Antibody Fv variants against a DUF433 domain-containing protein

The target was a DUF433 domain-containing protein from Bacteroidota: MDIRDFISADKDTLSGQTVFKGTRVPVESMFDHLEAGIPLNEFLEDFPTVSKEQAIAVLEWANKTLNTKTLDAYYATVA

The starting Fv had a heavy chain (HC) and a light chain (LC), each numbered sequentially: VH: QVQLVQSGAEVKKPGASVKVSCKAFGYIFTLFYIHWVRQAPGQGLEWVGWINIKYGETNYAQKFQGRVTMTRDTSISTAYMELSRLRSDDTAVYYCARGPSMTGPGSIWGQGTMVTVSS VL: DIQMTQSPSSVSASVGDRVTIACRASESIEDYLNWYQQRPGKAPQLLIYAASRLQSGVPSRFSGSGSGTDFTLTINSLQPEDFATYYCQQGDSLTVTFGGGTKLEIK

Predicted structure:
């Protein structure tokens, strides 16, 4: 999976805030909803320019990223 | 149910300020933007600005820059728009509307607040 | 700011007619274009988002098309409740702009 098929940098923010591709909805907004206990389907209803495919792709990418390193290996490289 | 309830009508003199409130119900206030849109009698819709409720970041239409301030109080789920140095052509109904992003208002709008500026 | 030009400014039509309303942006806004309906004395209501996507609960006789600079709202088989003012709105920049509106009146 190439995550750049599903997310991009927003053209109008100084740092290029990460948005769902083809939208101006921040990826952070999905995580904020989930952290507040809002189910994914409710997020998608309120943010309908975001597809289920995009949302799942981001979740899978985050999961894979966490599982390709151990916490000990990560902290050894940043120490 | 999701709704936005605005403060009541205001009558002001030129040179005064007005602060309109917009209270959110039925959803988590910090998860959305609030857009403010006004409409002079018999005229079209005019965007005033947006506020990102989570961070308090704002962006205003150029004609209001320096006269408008948008704030929020997340403890009471309320957004505010304050317009200063009022003049007669600021007479309008002022709407707040919930939006998913900076791209514009969504489906949820307040009932509108009539602001009348007259000498 | 991106300027939005609507045409016509008003149109008279009968129940059952097909009406087309145009909206033009001064520069490309991709598909960041919404359409709103406003009945007299009421707040605007979202009809179409992302140029062509129908908002939940909006009748299928409404449709939107276009991308870039030229956009169209089409109402098939007008109903009495469709006599209202319609606005387009761009959301491609940091600032939002509305079109001047199109008033749809009963003939």
């Amino acid at each position: 999976m190439d995550i750049r098929d599903f997310i991009s940098a927003d053209k109008d923010t100084l740092s290029g805030q990460t948005v769902f591709k083809g939208t101006r909805v921040p990826v952070e907004s999905m995580f904020d909803h989930l952290e507040a206990g809002i189910p994914l389907n409710e997020f998608l209803e309120d943010f309908p320019t975001v597809s289920k495919e995009q949302a799942i792709a981001v979740l899978e990418w985050a999961n894979k990223t966490l599982n390709t390193k151990t916490l000990d290996a990560y902290y050894a490289t940043v120490a | 149910q999701v709704q936005l309830v605005q403060s009541g009508a205001e009558v002001k003199k030129p040179g005064a300020s007005v602060k309109v409130s917009c209270k959110a119900f039925g959803y988590i206030f910090t998860l959305f933007y609030i857009h403010w849109v006004r409409q002079a009698p018999g005229q079209g819709l005019e965007w005033v600005g947006w506020i990102n409720i989570k961070y308090g970041e704002t962006n205003y239409a150029q004609k209001f820059q320096g006269r408008v301030t948008m704030t929020r109080d997340t403890s009471i789920s309320t957004a505010y728009m304050e317009l200063s140095r009022l003049r007669s052509d600021d007479t309008a109904v002022y709407y707040c509307a919930r939006g998913p992003s900076m791209t514009g208002p969504g489906s949820i709008w307040g009932q509108g607040t009539m602001v009348t500026v007259s000498s | 700011d991106i300027q939005m030009t609507q045409s016509p400014s008003s149109v008279s039509a009968s129940v059952g007619d097909r009406v087309t309303i145009a909206c033009r942006a001064s520069e490309s806004i991709e598909d960041y274009l919404n359409w709103y309906q406003q009945r007299p004395g009421k707040a605007p209501q979202l009809l179409i988002y992302a140029a062509s996507r129908l908002q939940s609960g909006v009748p299928s006789r409404f449709s939107g098309s276009g991308s870039g600079t030229d956009f169209t709202l089409t109402i098939n088989s007008l109903q009495p409740e469709d006599f209202a003012t319609y606005y387009c709105q761009q959301g491609d920049s940091l600032t939002v702009t509305f079109g001047g509106g199109t008033k749809l009146e009963i003939k």

All structures were computer models, and the effects on binding were predicted from them rather than measured.

The first candidate combined HC P100L and S101D in CDR-H3, where the proline rested against target Phe47 and the serine grazed target Arg24. It ranked far lower than the starting design, which remained the template. The variant could not be placed reliably on the target, so no contacts explain the result, although losing the proline may have altered the shape of the loop.

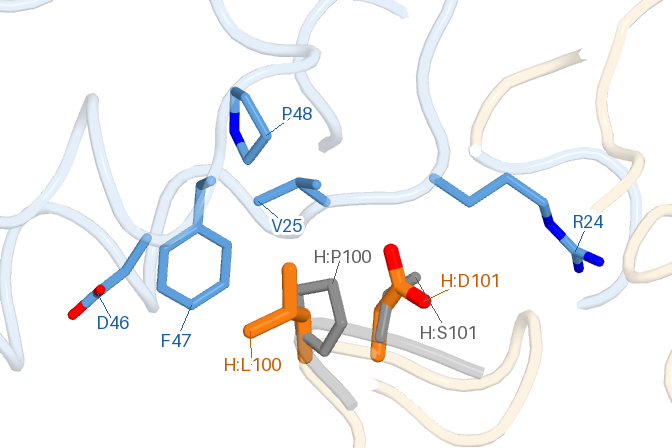
HC P100L and S101D near target Arg24, Asp46 and Phe47, with old side chains in gray, new ones in orange and target residues in blue. Only one of the repeated predictions is pictured each time, with dashes for its possible hydrogen bonds; the discussion ignores those that don't recur across predictions.

The next candidate carried LC Y32F and T95P. The CDR-L1 tyrosine lay against target Gly22, Thr23 and Arg24 and hydrogen-bonded to the Thr23 backbone, while the CDR-L3 threonine had no lasting target contact. The pair was predicted to strengthen binding greatly, and this candidate became the template. LC Phe32 kept the packing without the hydrogen bond, and LC Pro95 stayed off the target. LC Asp92 gained a salt bridge to target Arg24, although CDR-L3 lost some backbone hydrogen bonds. The ring apparently sufficed without its hydroxyl, and proline may have stiffened CDR-L3, but the two contributions were not separated.

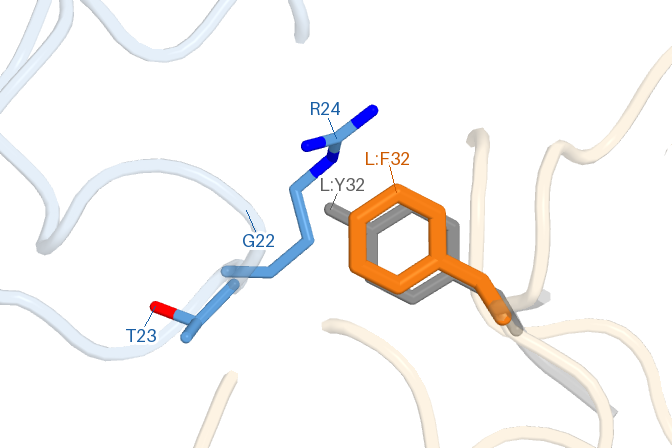
LC Y32F beside target Gly22, Thr23 and Arg24.

LC F32E then replaced that ring, together with LC Y49I at a framework tyrosine lying on target Pro48 and Thr49. This candidate was expected to be a much weaker binder than the template. LC Glu32 only skimmed the target loop from Gly22 to Arg24, and LC Ile49 reached target Pro48 alone. Lost packing was the likely cause, and a negative charge near target Arg24 evidently did not compensate.

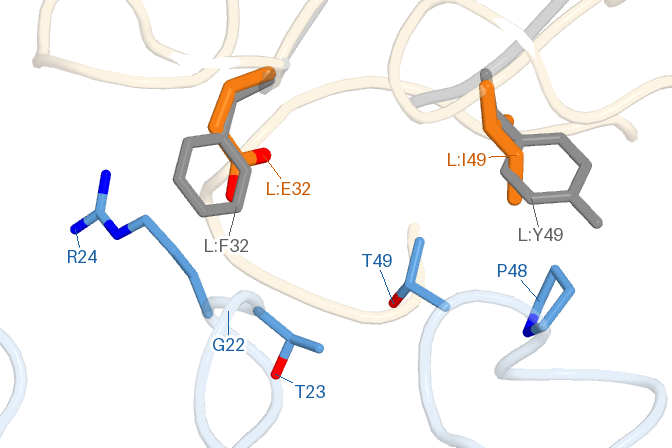
LC F32E and Y49I with target Gly22, Thr23, Arg24, Pro48 and Thr49.

HC G104S altered a CDR-H3 glycine that had no persistent contact with the target. The mutation was predicted to stabilize the complex and was carried into the template. The serine made no such contact either, so the interface did not explain the gain. Because serine allows fewer backbone conformations than glycine, it may have steadied the loop.

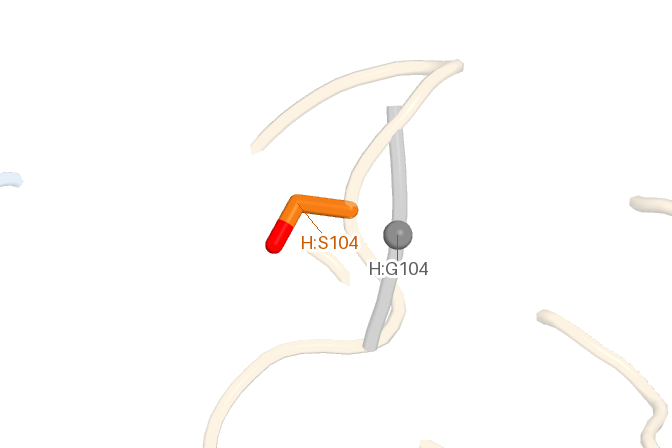
HC G104S, with no target residue close enough to be drawn.

Another candidate paired HC Y33F, at a CDR-H1 tyrosine that brushed target Gln17 and Pro26, with LC Y49W, at the tyrosine on target Pro48 and Thr49. It ranked far below the template. HC Phe33 kept only a faint contact with target Pro26. LC Trp49 still covered both partners, but LC Arg53 lost its hydrogen bond to the backbone of target Pro48. The larger ring may have disturbed this region, though the missing HC hydroxyl could also have been responsible.

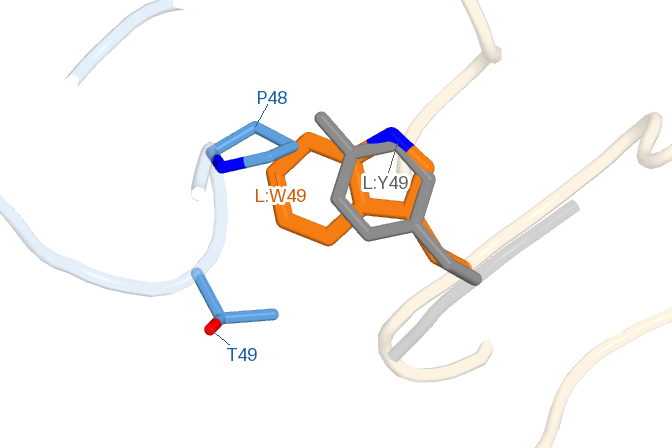
LC Y49W beside target Pro48 and Thr49.

HC P100Y and S101V replaced CDR-H3 residues that, in the template, leaned on target Phe47 and Arg24, respectively. Together they were expected to reduce affinity sharply. Both contacts survived, and HC Val101 also reached target Val25. However, target Asp46 lost its salt bridge with HC Arg98 and its packing with HC Phe32, and the backbone of LC Leu94 no longer bonded to target Asp12. Added bulk or the loss of proline's rigidity may have displaced the surrounding loops.

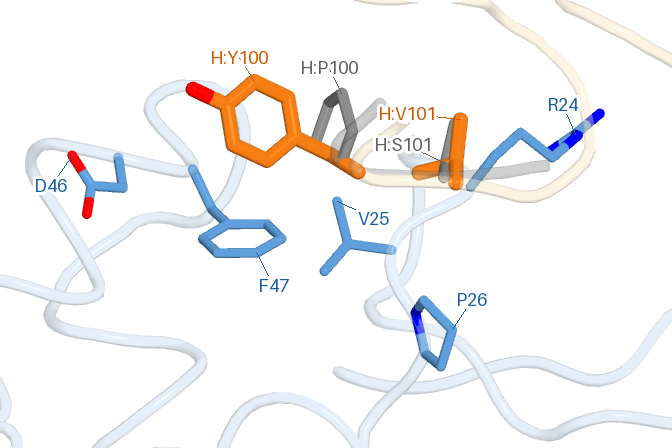
HC P100Y and S101V among target Arg24, Val25, Asp46 and Phe47.

In CDR-L3, LC S93D changed a serine in marginal contact with target Lys11 and Asp12. Predicted binding was essentially unchanged, and the template was retained. The aspartate settled against target Thr13 and hydrogen-bonded to the backbone of target Leu14, while HC Phe32 and HC Arg98 let go of target Asp46. The gains and losses may have cancelled.

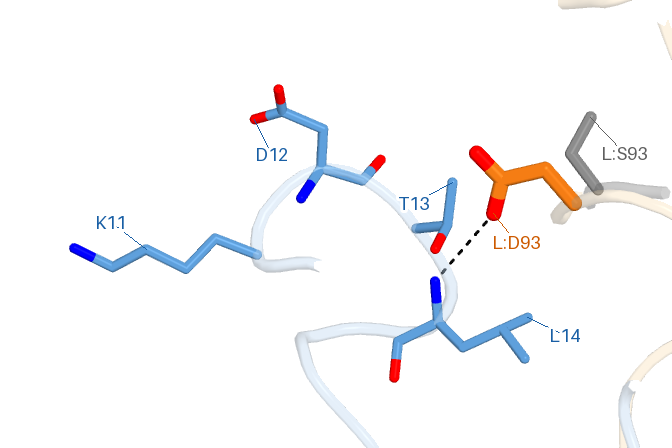
LC S93D near target Lys11, Asp12, Thr13 and Leu14.

HC F32L exchanged a CDR-H1 ring that sat among target His33, Asp46 and Phe47. This mutation was predicted to weaken binding. Leucine held on to target Phe47 alone, and the salt bridges from HC Arg98 to target Asp46 and from LC Asp92 to target Lys11 disappeared. A broad aromatic face probably spanned this site better than a smaller, branched side chain.

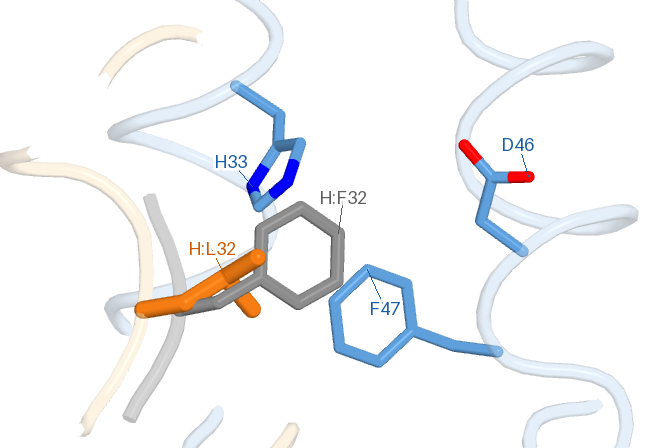
HC F32L with target His33, Asp46 and Phe47.

On the other chain, LC F32S replaced the phenylalanine covering target Gly22, Thr23 and Arg24. The change was predicted to destabilize the complex severely. Serine made no sustained target contact, and both the LC Asp92 salt bridge to target Arg24 and the LC Arg53 hydrogen bond to target Pro48 were lost. This single mutation suggested that a large ring was needed to reach the target loop and support the neighbouring contacts.

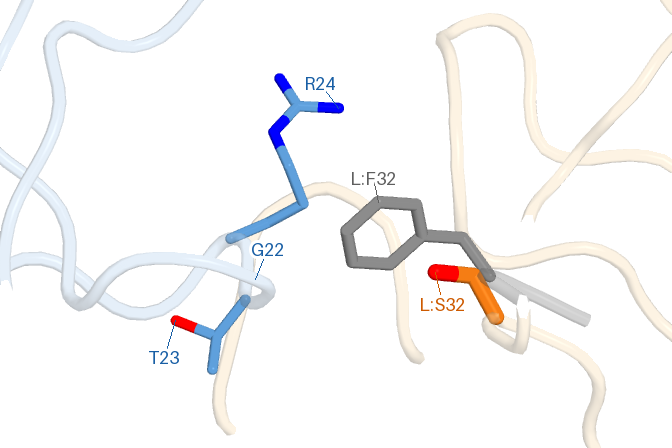
LC F32S beside target Gly22, Thr23 and Arg24.

The following candidate joined HC F29L, at a CDR-H1 residue without regular target contact, to LC L94I, at a CDR-L3 residue that met target Asp12 through packing and a backbone hydrogen bond. It ranked higher and became the template. LC Ile94 preserved both interactions, HC Leu29 remained off the target, and HC Ile28 parted from target Ile38. These contacts did not account for the improvement, which may have come from subtler loop packing at either site.

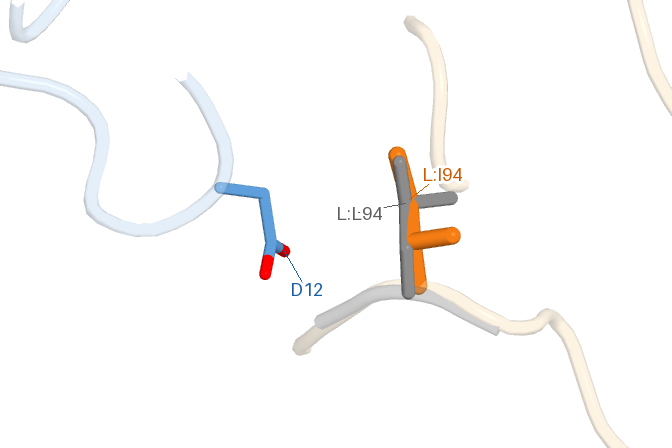
LC L94I next to target Asp12.

HC Y33R was tested with LC A50V. The tyrosine lay at the edge of target Gln17 and Pro26, and the CDR-L2 alanine only just reached target Thr49. The result was expected to be a far weaker binder. LC Val50 pressed more fully on target Thr49, while HC Arg33 remained peripheral. HC Lys54 switched its salt bridge from target Glu28 to Glu35, HC Tyr55 lost its hydrogen bond to target Glu28, and HC Arg98 separated from target Asp46. Either the new charge or the added bulk could have shifted the binder.

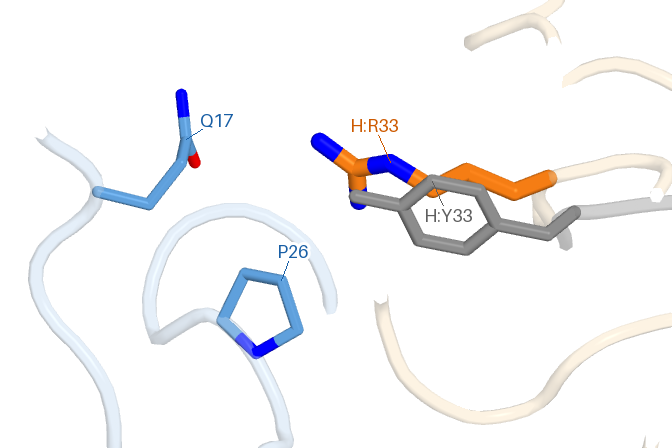
HC Y33R near target Gln17 and Pro26.

HC L31T and LC D92E came next. The CDR-H1 leucine rested on Asp32 and His33 in a target helix, and the CDR-L3 aspartate formed salt bridges with target Lys11 and Arg24. This candidate ranked much lower than the template. No dependable model of its complex emerged, leaving the cause open. Threonine offers less nonpolar surface, and the longer glutamate may have misplaced an otherwise suitable charge.

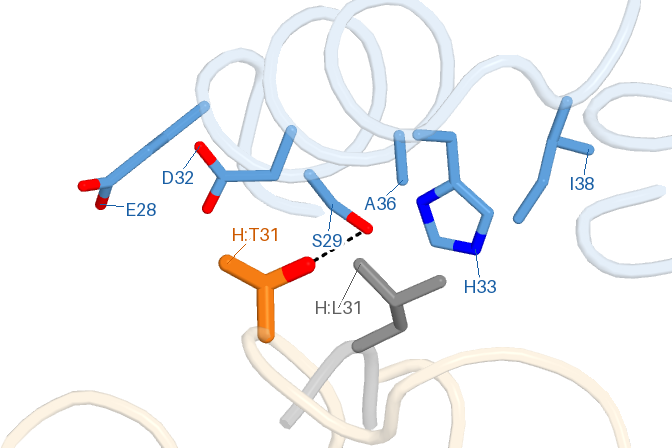
HC L31T with nearby target residues, including Asp32, His33 and Ala36.

LC Y49I was then made alone, again removing the tyrosine from target Pro48 and Thr49. The candidate ranked about level with the template and was not adopted. Isoleucine kept only target Pro48, so the Thr49 contact appeared dispensable. Although the template had since changed, this pointed to LC F32E as the main liability in the earlier pairing.

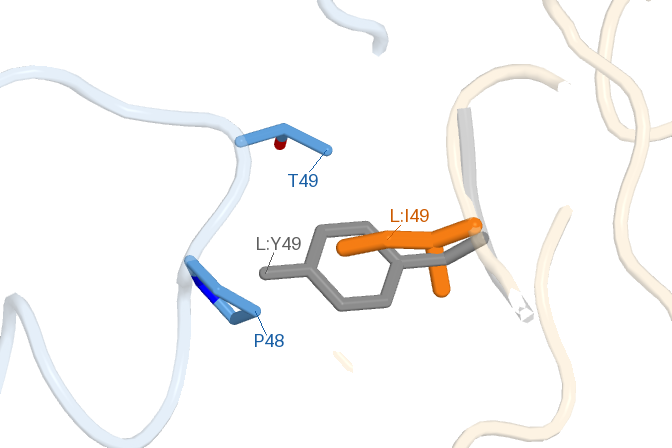
LC Y49I beside target Pro48 and Thr49.

In CDR-H2, HC Y55K replaced a tyrosine that both lay against and hydrogen-bonded to target Glu28. Expected affinity stayed about the same, and the template stood. The lysine formed a salt bridge with that glutamate, but HC Lys54 lost its own, so one interaction seems largely to have replaced another.

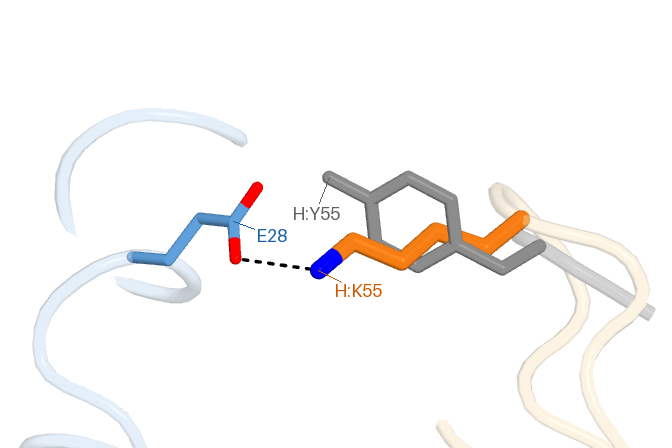
HC Y55K next to target Glu28.

A further candidate combined HC Y55R, at the same tyrosine on target Glu28, with LC F32S, at the ring on target Gly22, Thr23 and Arg24. The mutations were predicted to weaken binding greatly. HC Arg55 formed a salt bridge with target Glu28, whereas LC Ser32 again fell out of contact. The serine was the likelier cause, since it had produced a large drop by itself, although the arginine was never tested alone.

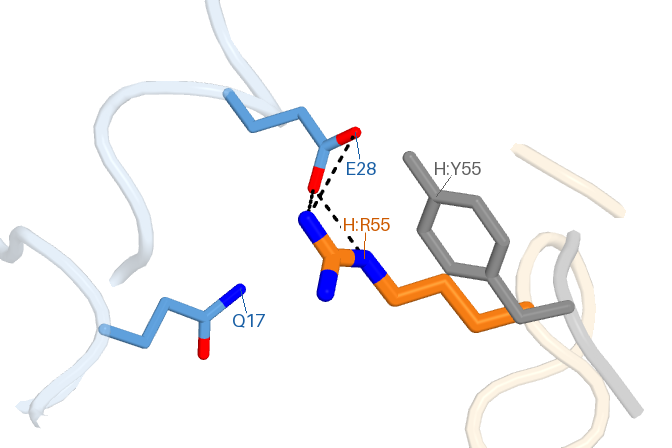
HC Y55R with target Gln17 and Glu28.

The best design overall carried HC F29L and G104S with LC Y32F, L94I and T95P. It ranked far higher than the starting Fv, and its interface was modelled with confidence.

Its sequence was: VH: QVQLVQSGAEVKKPGASVKVSCKAFGYILTLFYIHWVRQAPGQGLEWVGWINIKYGETNYAQKFQGRVTMTRDTSISTAYMELSRLRSDDTAVYYCARGPSMTSPGSIWGQGTMVTVSS VL: DIQMTQSPSSVSASVGDRVTIACRASESIEDFLNWYQQRPGKAPQLLIYAASRLQSGVPSRFSGSGSGTDFTLTINSLQPEDFATYYCQQGDSIPVTFGGGTKLEIK

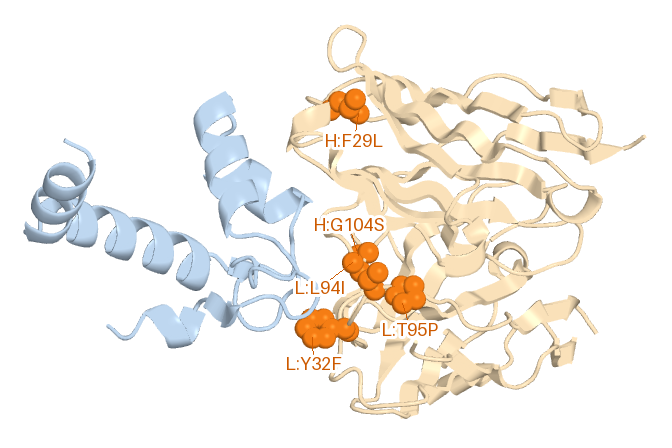
The final complex, with the target in pale blue, the binder in pale orange and side chains that differ from the start as orange spheres.

Taken together, the predictions favored aromatic rings at two sites: LC Phe32 against target Gly22 to Arg24, and HC Phe32 against target His33, Asp46 and Phe47. Complementary charges surrounded them, with HC Lys54 facing target Glu28 and Asp32, HC Arg98 facing target Asp46, and LC Asp92 facing target Lys11 and Arg24, although individual salt bridges could be traded for other contacts. Nonpolar packing came from HC Leu31 on target Asp32 and His33, HC Pro100 on target Phe47, and LC Ile94 on target Asp12. LC position 49 accepted tyrosine or isoleucine, and HC position 55 tyrosine or lysine. Away from direct contact, serine was preferred to glycine at HC position 104.

The predictions disfavored smaller, nonaromatic residues at position 32 of either chain. On the less certain evidence of paired mutations, they also argued against replacing HC Pro100 and Ser101, altering HC Leu31, HC Tyr33 or LC Asp92, and enlarging LC positions 49 or 50. They generally rewarded modest changes within the loops that left the aromatic packing intact.